# Substitutions in a nanobody against UPF0225 protein F945_00231

A tryptophan on a helix, with two aspartates nearby, marks this site on UPF0225 protein F945_00231. The surface continues across strands to a threonine-rich loop and the C-terminal tail.

Target sequence: MPIQSCPCGGAEYARCCQPLHLGQAHAVTAEQLMRSRYSAFALAQIDYIVQTTAIAQQATLDRAAITDWSQSNRWLGLEVLQTNEQLDKHHALVEFRAHYDDGQPQQHHERSYFVRLDEHWFFLDPTTTGLPTMKQPCVCGSLKKFKHCCAQYL

Starting nanobody: QWQLVESGGGLVQAGGSLRLSCTASGFTRKIYIMGWYRQTAGNEREWVAFITISGITNYADSVKGRFTISRDNAKNTVYLQMNSLKPEDTAVYYCAASSVLTGGFRDPLADYWGQGTPVTVSS

Predicted structure:
């Protein structure tokens, strides 16, 4: 049987990112989440990209721009360069290089930060508007103050 | 050949206003984000504001409530309305643009930079 490769560079899509995209499982590490989000960009699964962003940030995402960027690029590959799954109890870093073609070959290097809430990992998007003040509740959906949680990663 | 052309800089008294503009032309790649950075002598360049292709805006804390970024999609031009200017706003202001939309804008990830336009706020 033909094997459908996972866009993120894992072996088979059906055993790598597809269960996450179908809602049959959730990412257990920040690296797994990041790989599944890359695959979602490559497969234009925009709801998954939104749903895996920090809870308080989801409503402010530029969904039209995300859709356009996902659909306008041909996604060529992903290199995970570094991970730190324990920046603290609830935070992680994934550093990666994405390869794509937007009319010519491109490469994007990124250091992405992630937060864990109730066994679920979420991407912390530094581009959203309306960040809380340092004493207000954090964007991750915890009851912690922003200063003591995600603020240093935004 | 691509260009980012800034205008609108100059000398203004504290409490005054200036409007910067930046026009993008000649790009073969789609521009997803445009924005402004500034640099004072002897310091690193700092992010001021950005706006996405769909019009979502964000501001550095030091300018929030005083500066407004906007965009004219038909002219591929962004504007920075700077109100209630303070002497500490004195800097060279650089237009910047990116063809990448992923969430790494904490540091300058601009692919493209203008030559800068000086702004001086006198006390």
């Amino acid at each position: 049987m033909p094997i459908q490769s996972c866009p993120c560079g894992g072996a088979e899509y059906a055993r790598c990112c597809q269960p996450l995209h179908l809602g049959q499982a959730h990412a257990v590490t920040a690296e797994q989440l990041m790989r599944s989000r890359y695959s979602a960009f490559a497969l234009a699964q925009i709801d998954y990209i939104v749903q895996t962003t920090a809870i308080a940030q989801q409503a402010t995402l530029d969904r039209a721009a995300i859709t356009d960027w996902s659909q306008s690029n041909r996604w060529l590959g992903l290199e995970v360069l570094q991970t730190n799954e324990q920046l603290d109890k609830h935070h992680a870093l994934v550093e990666f290089r994405a390869h794509y073609d937007d009319g010519q070959p491109q490469q994007h290097h990124e250091r992405s930060y992630f937060v864990r809430l109730d066994e679920h990992w979420f991407f912390l998007d530094p581009t959203t508007t309306g960040l809380p003040t340092m004493k207000q509740p954090c964007v991750c959906g915890s009851l912690k103050k922003f200063k003591h949680c995600c603020a240093q990663y935004l | 050949q691509w260009q980012l052309v800034e205008s609108g800089g100059g000398l203004v008294q504290a409490g005054g206003s200036l409007r910067l503009s930046c026009t993008a032309s000649g790009f073969t790649r789609k521009i997803y984000i445009m924005g402004w950075y500034r640099q004072t002598a002897g310091n690193e360049r700092e992010w001021v504001a950005f706006i996405t292709i769909s019009g979502i805006t964000n501001y550095a804390d030091s300018v929030k409530g005083r500066f407004t970024i906007s965009r004219d999609n038909a002219k591929n031009t962004v504007y920075l309305q700077m109100n209630s200017l303070k002497p500490e706003d004195t800097a060279v202001y650089y237009c910047a643009a990116s063809s990448v939309l992923t969430g790494g804008f904490r540091d300058p990830l601009a692919d493209y930079w203008g030559q800068g336009t000086p702004v001086t706020v006198s006390s």

Both chains are numbered sequentially, without an antibody scheme. All structures and effects on binding here are a prediction model's presumably sensible estimates, and none is a measurement.

The nanobody's CDR1 loop faces target D68, W69 and D102, CDR2 meets target D62 and the threonine loop, and CDR3 stretches from the helix to the tail. Each mutant is made from and compared with the incumbent, the best design so far.

## K30R and V100R

What happens with an arginine introduced in both CDR1 and CDR3? The mutant ranks worse. In the incumbent, binder K30 forms a salt bridge with target D68, and binder V100 rests against target H108. The mutant cannot be placed reliably, so its contacts offer no explanation.

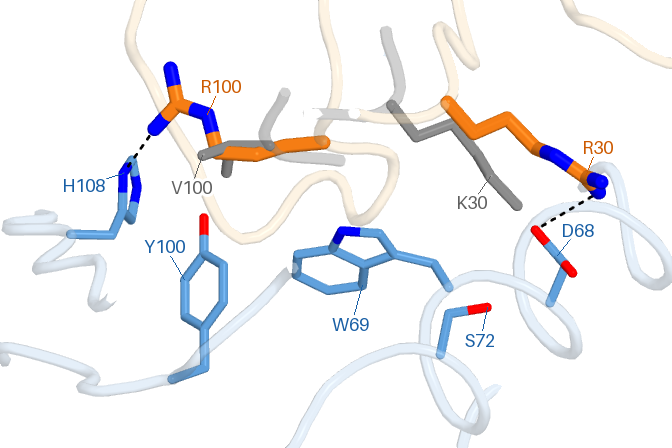
V100R and K30R near target D68, W69 and H108, with old side chains gray, new ones orange and target residues blue. In every panel, a dashed line is a polar contact in that particular model; a bond that most other predictions lack is treated as absent in the text.

## L101Y and G104A

How does CDR3 respond to an added ring and methyl group? The rank is about the same. Tyrosine covers target A65, I66 and W69 as leucine did, while alanine gives up only glycine's glancing contacts. Binder R106 loses its hydrogen bond to the target Y153 backbone, without evident net cost.

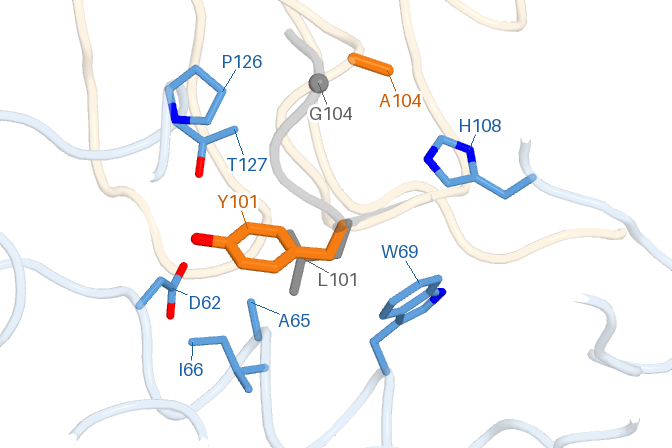
L101Y and G104A, with target A65, I66, W69 and P126.

## F105K and R106V

What about changing two neighbors further along CDR3? The score scarcely moves. Binder F105 lay against target T127, which lysine only grazes, and valine drops the arginine's contacts with target Y113 and Y153. Those contacts may contribute little in this pose.

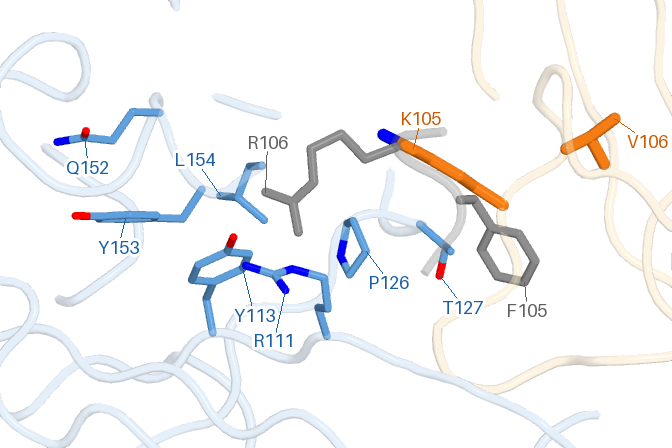
F105K and R106V, with target Y113, T127 and Y153.

## R29K and Y32G

Suppose CDR1 keeps its charge but sheds a ring? This mutant ranks far lower and has no dependable pose. Binder R29 paired with target D102 and hydrogen-bonded to target Y100, while binder Y32 bonded to target D68 and leaned on W69. Lysine lacks arginine's flat, branched tip and glycine has no side chain, so either could be responsible.

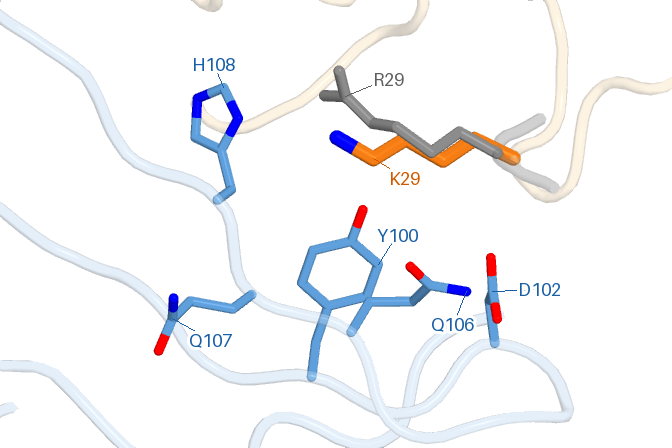
R29K near target Y100, D102 and Q106, with the old binder overlaid on the new pose.

## R29M and Y32I

How do nonpolar side chains fare at the same positions? By the score, they are far inferior. The placement is uncertain, but methionine cannot form a salt bridge with target D102, and isoleucine has no hydroxyl for target D68. These acids plausibly favor polar partners.

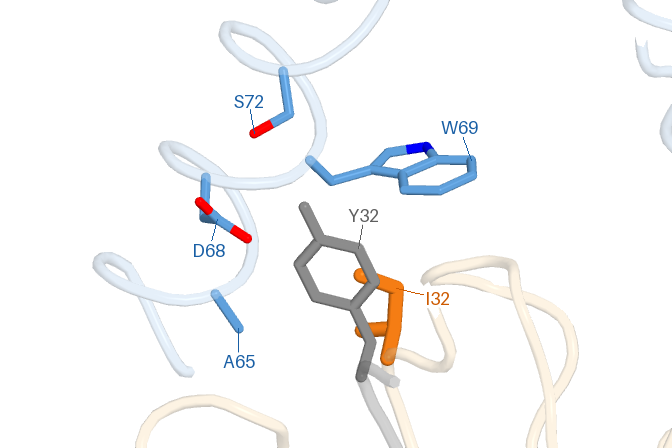
Y32I, with target A65, D68 and W69.

## R29L and F105L

And a leucine in each of CDR1 and CDR3? Binding is predicted to be far worse, and no reliable pose emerges. The charge facing target D102 and the ring on target T127 both go. Because an earlier mutant tolerates losing binder F105, suspicion falls on R29L, though it is not tested alone.

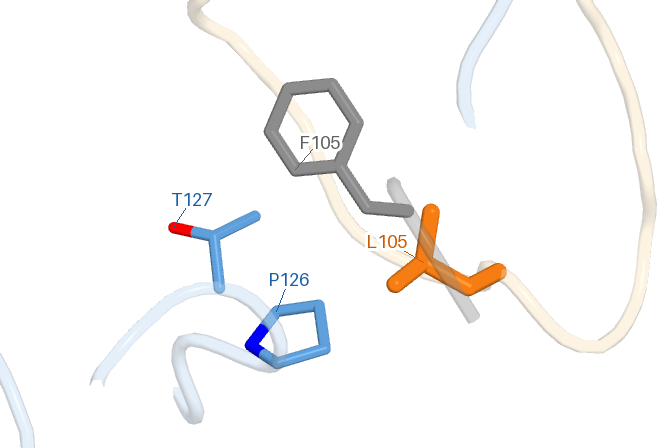
F105L, with target P126 and T127.

## S54Y and R106W

What do large aromatics do in CDR2 and CDR3? They rank far worse. Binder S54 hydrogen-bonded to target D62, and binder R106 reached target Y113 and Y153. The rings may be hard to accommodate, but the modelled complex is too uncertain to show it.

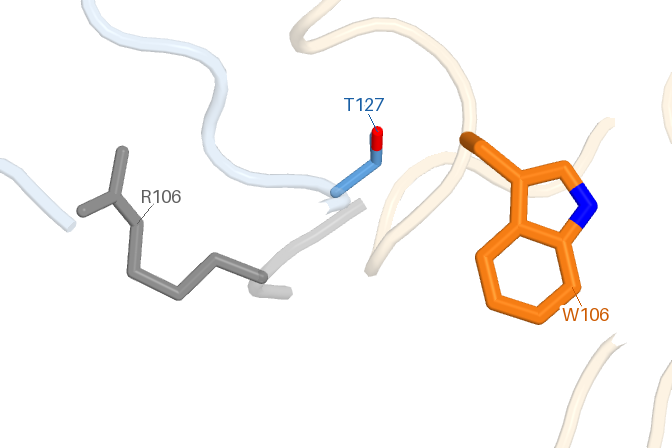
R106W near target T127, with the old binder superimposed on the new pose.

## K30H and L101W

How does the target helix receive histidine and tryptophan? The pair ranks far lower, with no trustworthy placement. Histidine, mostly neutral, would probably weaken the salt bridge to target D68. Tryptophan might crowd the leucine's patch on target A65, I66 and W69, although tyrosine fits there.

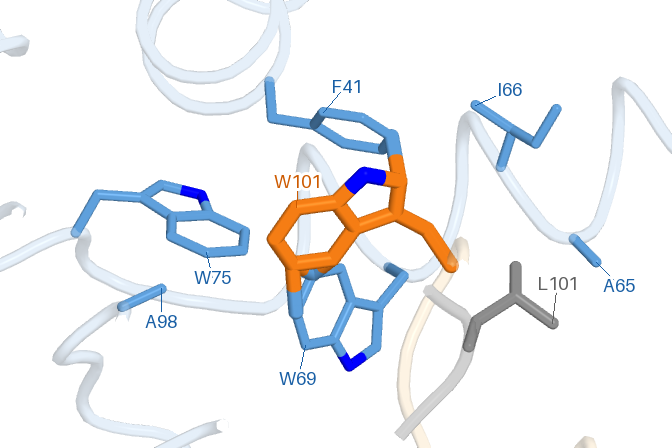
L101W, with target F41, A65, I66 and W69.

## Y32H and T57S

What follows from a smaller ring in CDR1 and one methyl fewer in CDR2? The result is far inferior by the score, and its pose is unresolved. Binder T57 only brushed target T129, whereas binder Y32 engaged target D68 and W69, making the tyrosine the likelier loss.

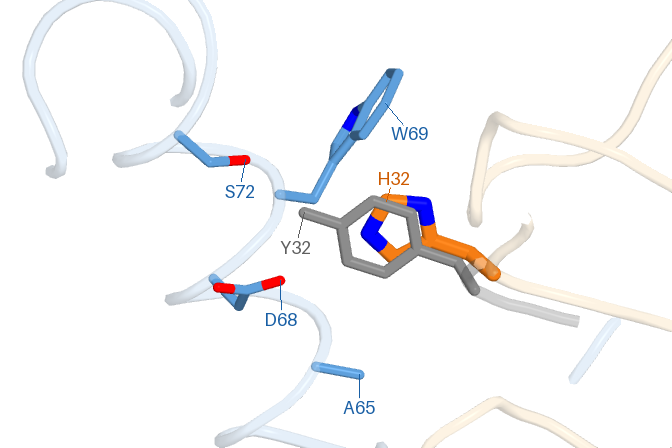
Y32H, with target D68, W69 and S72.

## L101V and F105K

What if the CDR3 lysine returns, this time with valine at 101? The mutant ranks far better and becomes the incumbent. Valine retains the leucine's contacts with target A65, I66 and W69. Where phenylalanine met target T127, lysine lies against target L154 and makes a backbone-to-backbone hydrogen bond with target R111.

Binder T102 also gains target I66 and a hydrogen bond to D125, while binder R106 releases target Y113 and Y153. The loop appears to reseat. Since F105K with R106V changed little, the gain may depend on V101, on keeping R106, or on the combination.

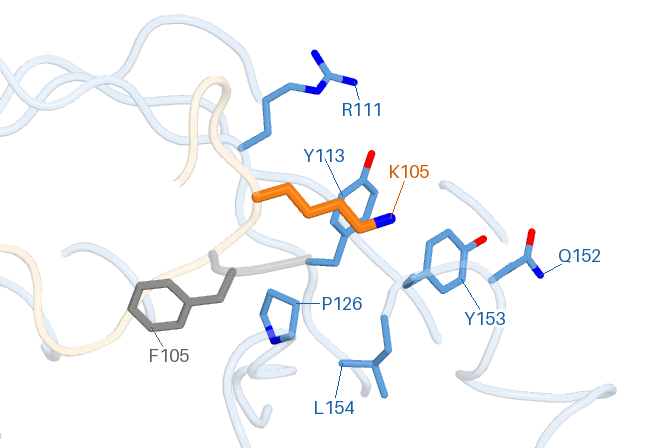
F105K near target R111, Y113 and L154, with the old binder overlaid on the new pose.

## T57R and P108E

What do two new charges bring? This mutant ranks higher, and both substitutions carry forward. In CDR3, glutamate forms a salt bridge with target R111, where proline had no lasting contact. In CDR2, position 57 goes from brushing target T129 to hydrogen-bonding with it. That bond uses the binder's backbone, so the arginine side chain's role is unclear.

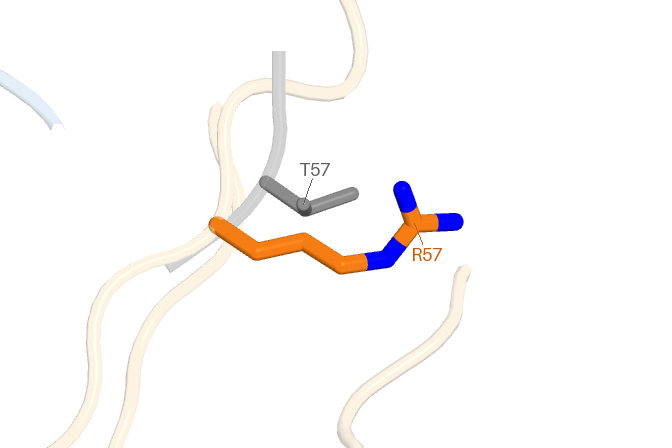
T57R, with no target residue near enough to draw.

## K30T and E108R

Suppose one charge is removed and another reversed? Predicted binding is worse. Threonine loses the lysine's salt bridge to target D68, and arginine puts a positive charge beside target R111, formerly the glutamate's partner. Both changes look electrostatically unfavorable, and their shares cannot be separated.

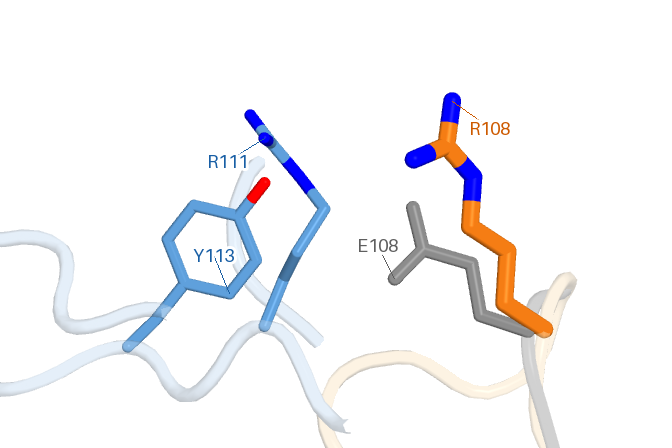
E108R, with target R111 and Y113.

## S99R and L109V

How about a longer side chain early in CDR3 and a shorter one late? The design ranks far worse. Serine only skimmed the target, whereas arginine bonds to target W69, D102 and Q106, and valine keeps the leucine's contacts with target P126 and T127. However, binder R29 loses its salt bridge to target D102 and its bond to Y100. The two arginines may compete for one site.

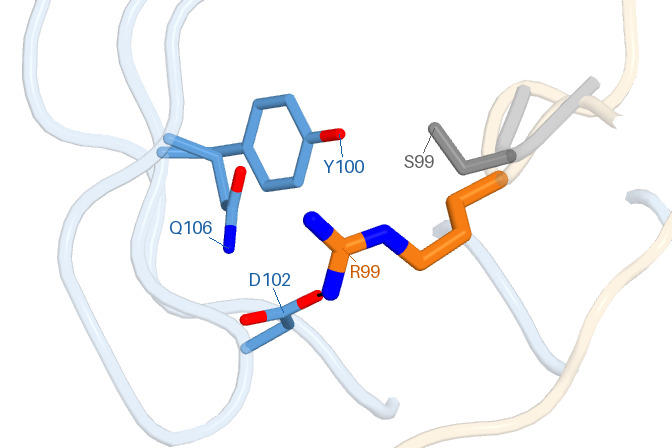
S99R, with target Y100, D102 and Q106.

## K30N and R57Y

What if neutral residues replace two positive ones? By the score, the mutant is far inferior. Asparagine reduces the salt bridge with target D68 to a hydrogen bond, and tyrosine loses the backbone bond to target T129. Binder N58 also loses its bonds to target T127 and T128, suggesting that the disturbance spreads along CDR2.

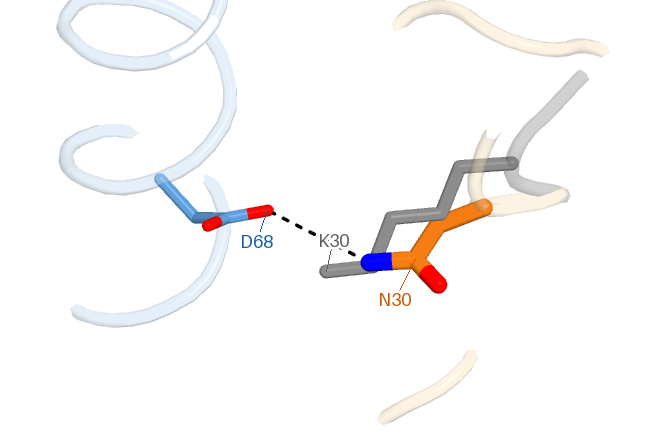
K30N, with target D68.

## V101A and G103S

What comes of two small changes in the middle of CDR3? They rank lower. Alanine still meets target A65, I66 and W69, and serine, like glycine, makes only light contact. Elsewhere, binder V100 leaves target H108, and binder R29 and N58 each lose a hydrogen bond. Other contacts form, so the cause remains uncertain.

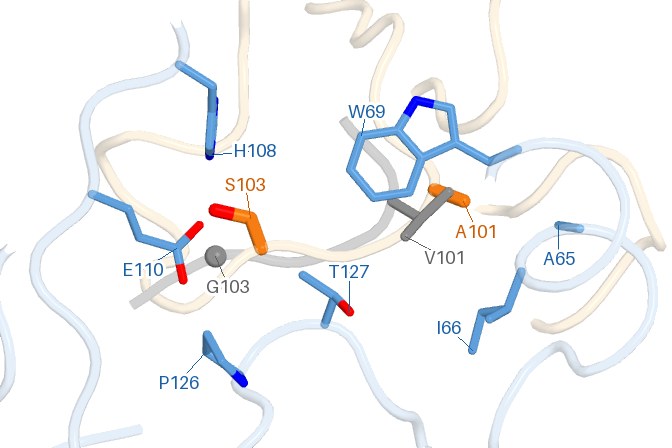
V101A and G103S, with target A65, I66, W69 and E110.

## R29L and N58L

How do leucines serve at polar positions in CDR1 and CDR2? The mutant is predicted to bind far worse and finds no convincing pose. Leucine side chains can reproduce neither the arginine's bonds to target Y100, D102 and Q106 nor the asparagine's to the backbone of target T127 and T128.

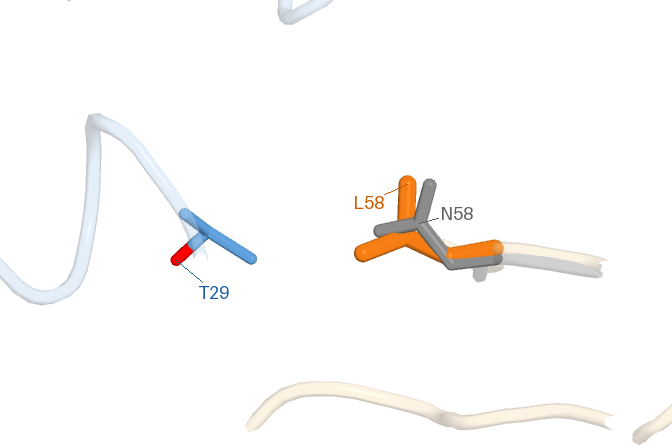
N58L near target T29, with the old binder superimposed on the new pose.

## T52Y and R106Y

And tyrosines in CDR2 and CDR3? These rank far lower. Binder T52 bonded to target D62, and binder R106 lay across target P126, L131 and L154. Both tyrosines instead bond to target T127, which binder F50 no longer contacts. Converging on one threonine seems a poor trade for that wider coverage.

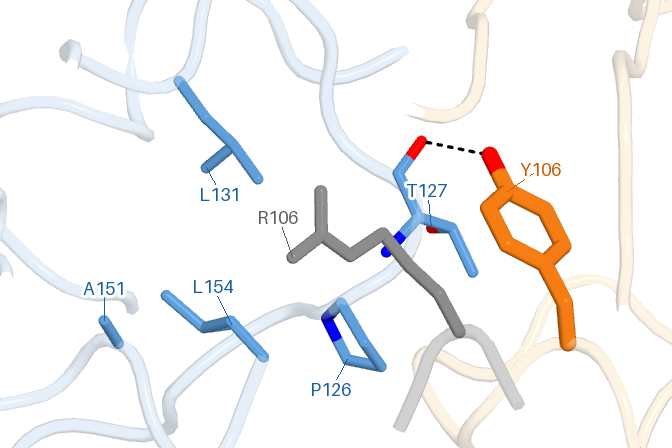
R106Y, with target P126, T127, L131 and L154.

## R57G and G104E

What if CDR2 gains a glycine while CDR3 gives one up? The mutant ranks worse. Position 57 loses its backbone bond to target T129. Glutamate replaces faint contacts with a bond to the target R111 backbone, but sits against target E110, where like charges may repel. Binder T102 also loses target F123 and D125.

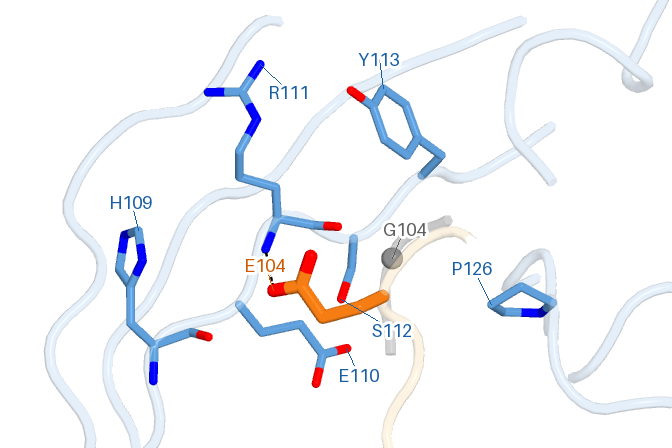
G104E, with target E110, R111 and Y113.

## What this target asks of a binder

The best design carries T57R, L101V, F105K and P108E. It ranks far better than the start, and its interface is predicted with confidence.

Final sequence: QWQLVESGGGLVQAGGSLRLSCTASGFTRKIYIMGWYRQTAGNEREWVAFITISGIRNYADSVKGRFTISRDNAKNTVYLQMNSLKPEDTAVYYCAASSVVTGGKRDELADYWGQGTPVTVSS

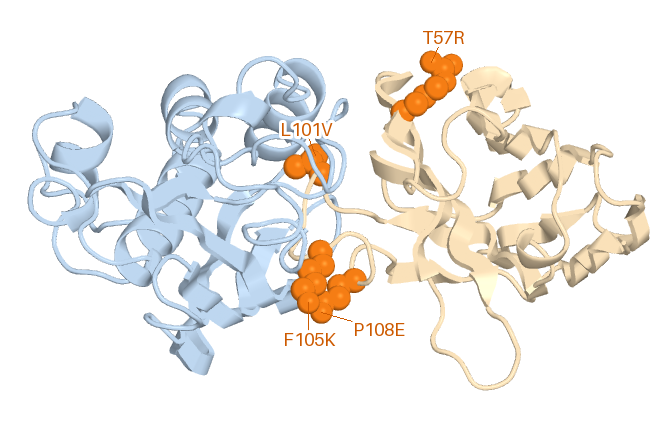
The final complex, with the target pale blue, the binder pale orange and side chains that differ from the start as orange spheres.

Because substitutions come in pairs, preferences at single positions are inferences. In CDR1, the predictions favor arginine at 29 for target D102, lysine at 30 for target D68, and tyrosine at 32 for target D68 and W69. In CDR2, they favor small hydroxyl side chains at 52 and 54 for target D62, with binder F50, R57 and N58 along the threonine loop.

In CDR3, they favor compact, nonpolar valines at 100 and 101 against target W69, and threonine at 102 for target F123 and D125. The long side chains of binder K105 and R106 cover the target's tail, while an acid at 108 complements target R111.

The predictions argue against stripping CDR1 of its charges or its tyrosine, putting bulky rings opposite target D62, placing like charges together, and adding a second arginine where binder R29 already supplies the partner.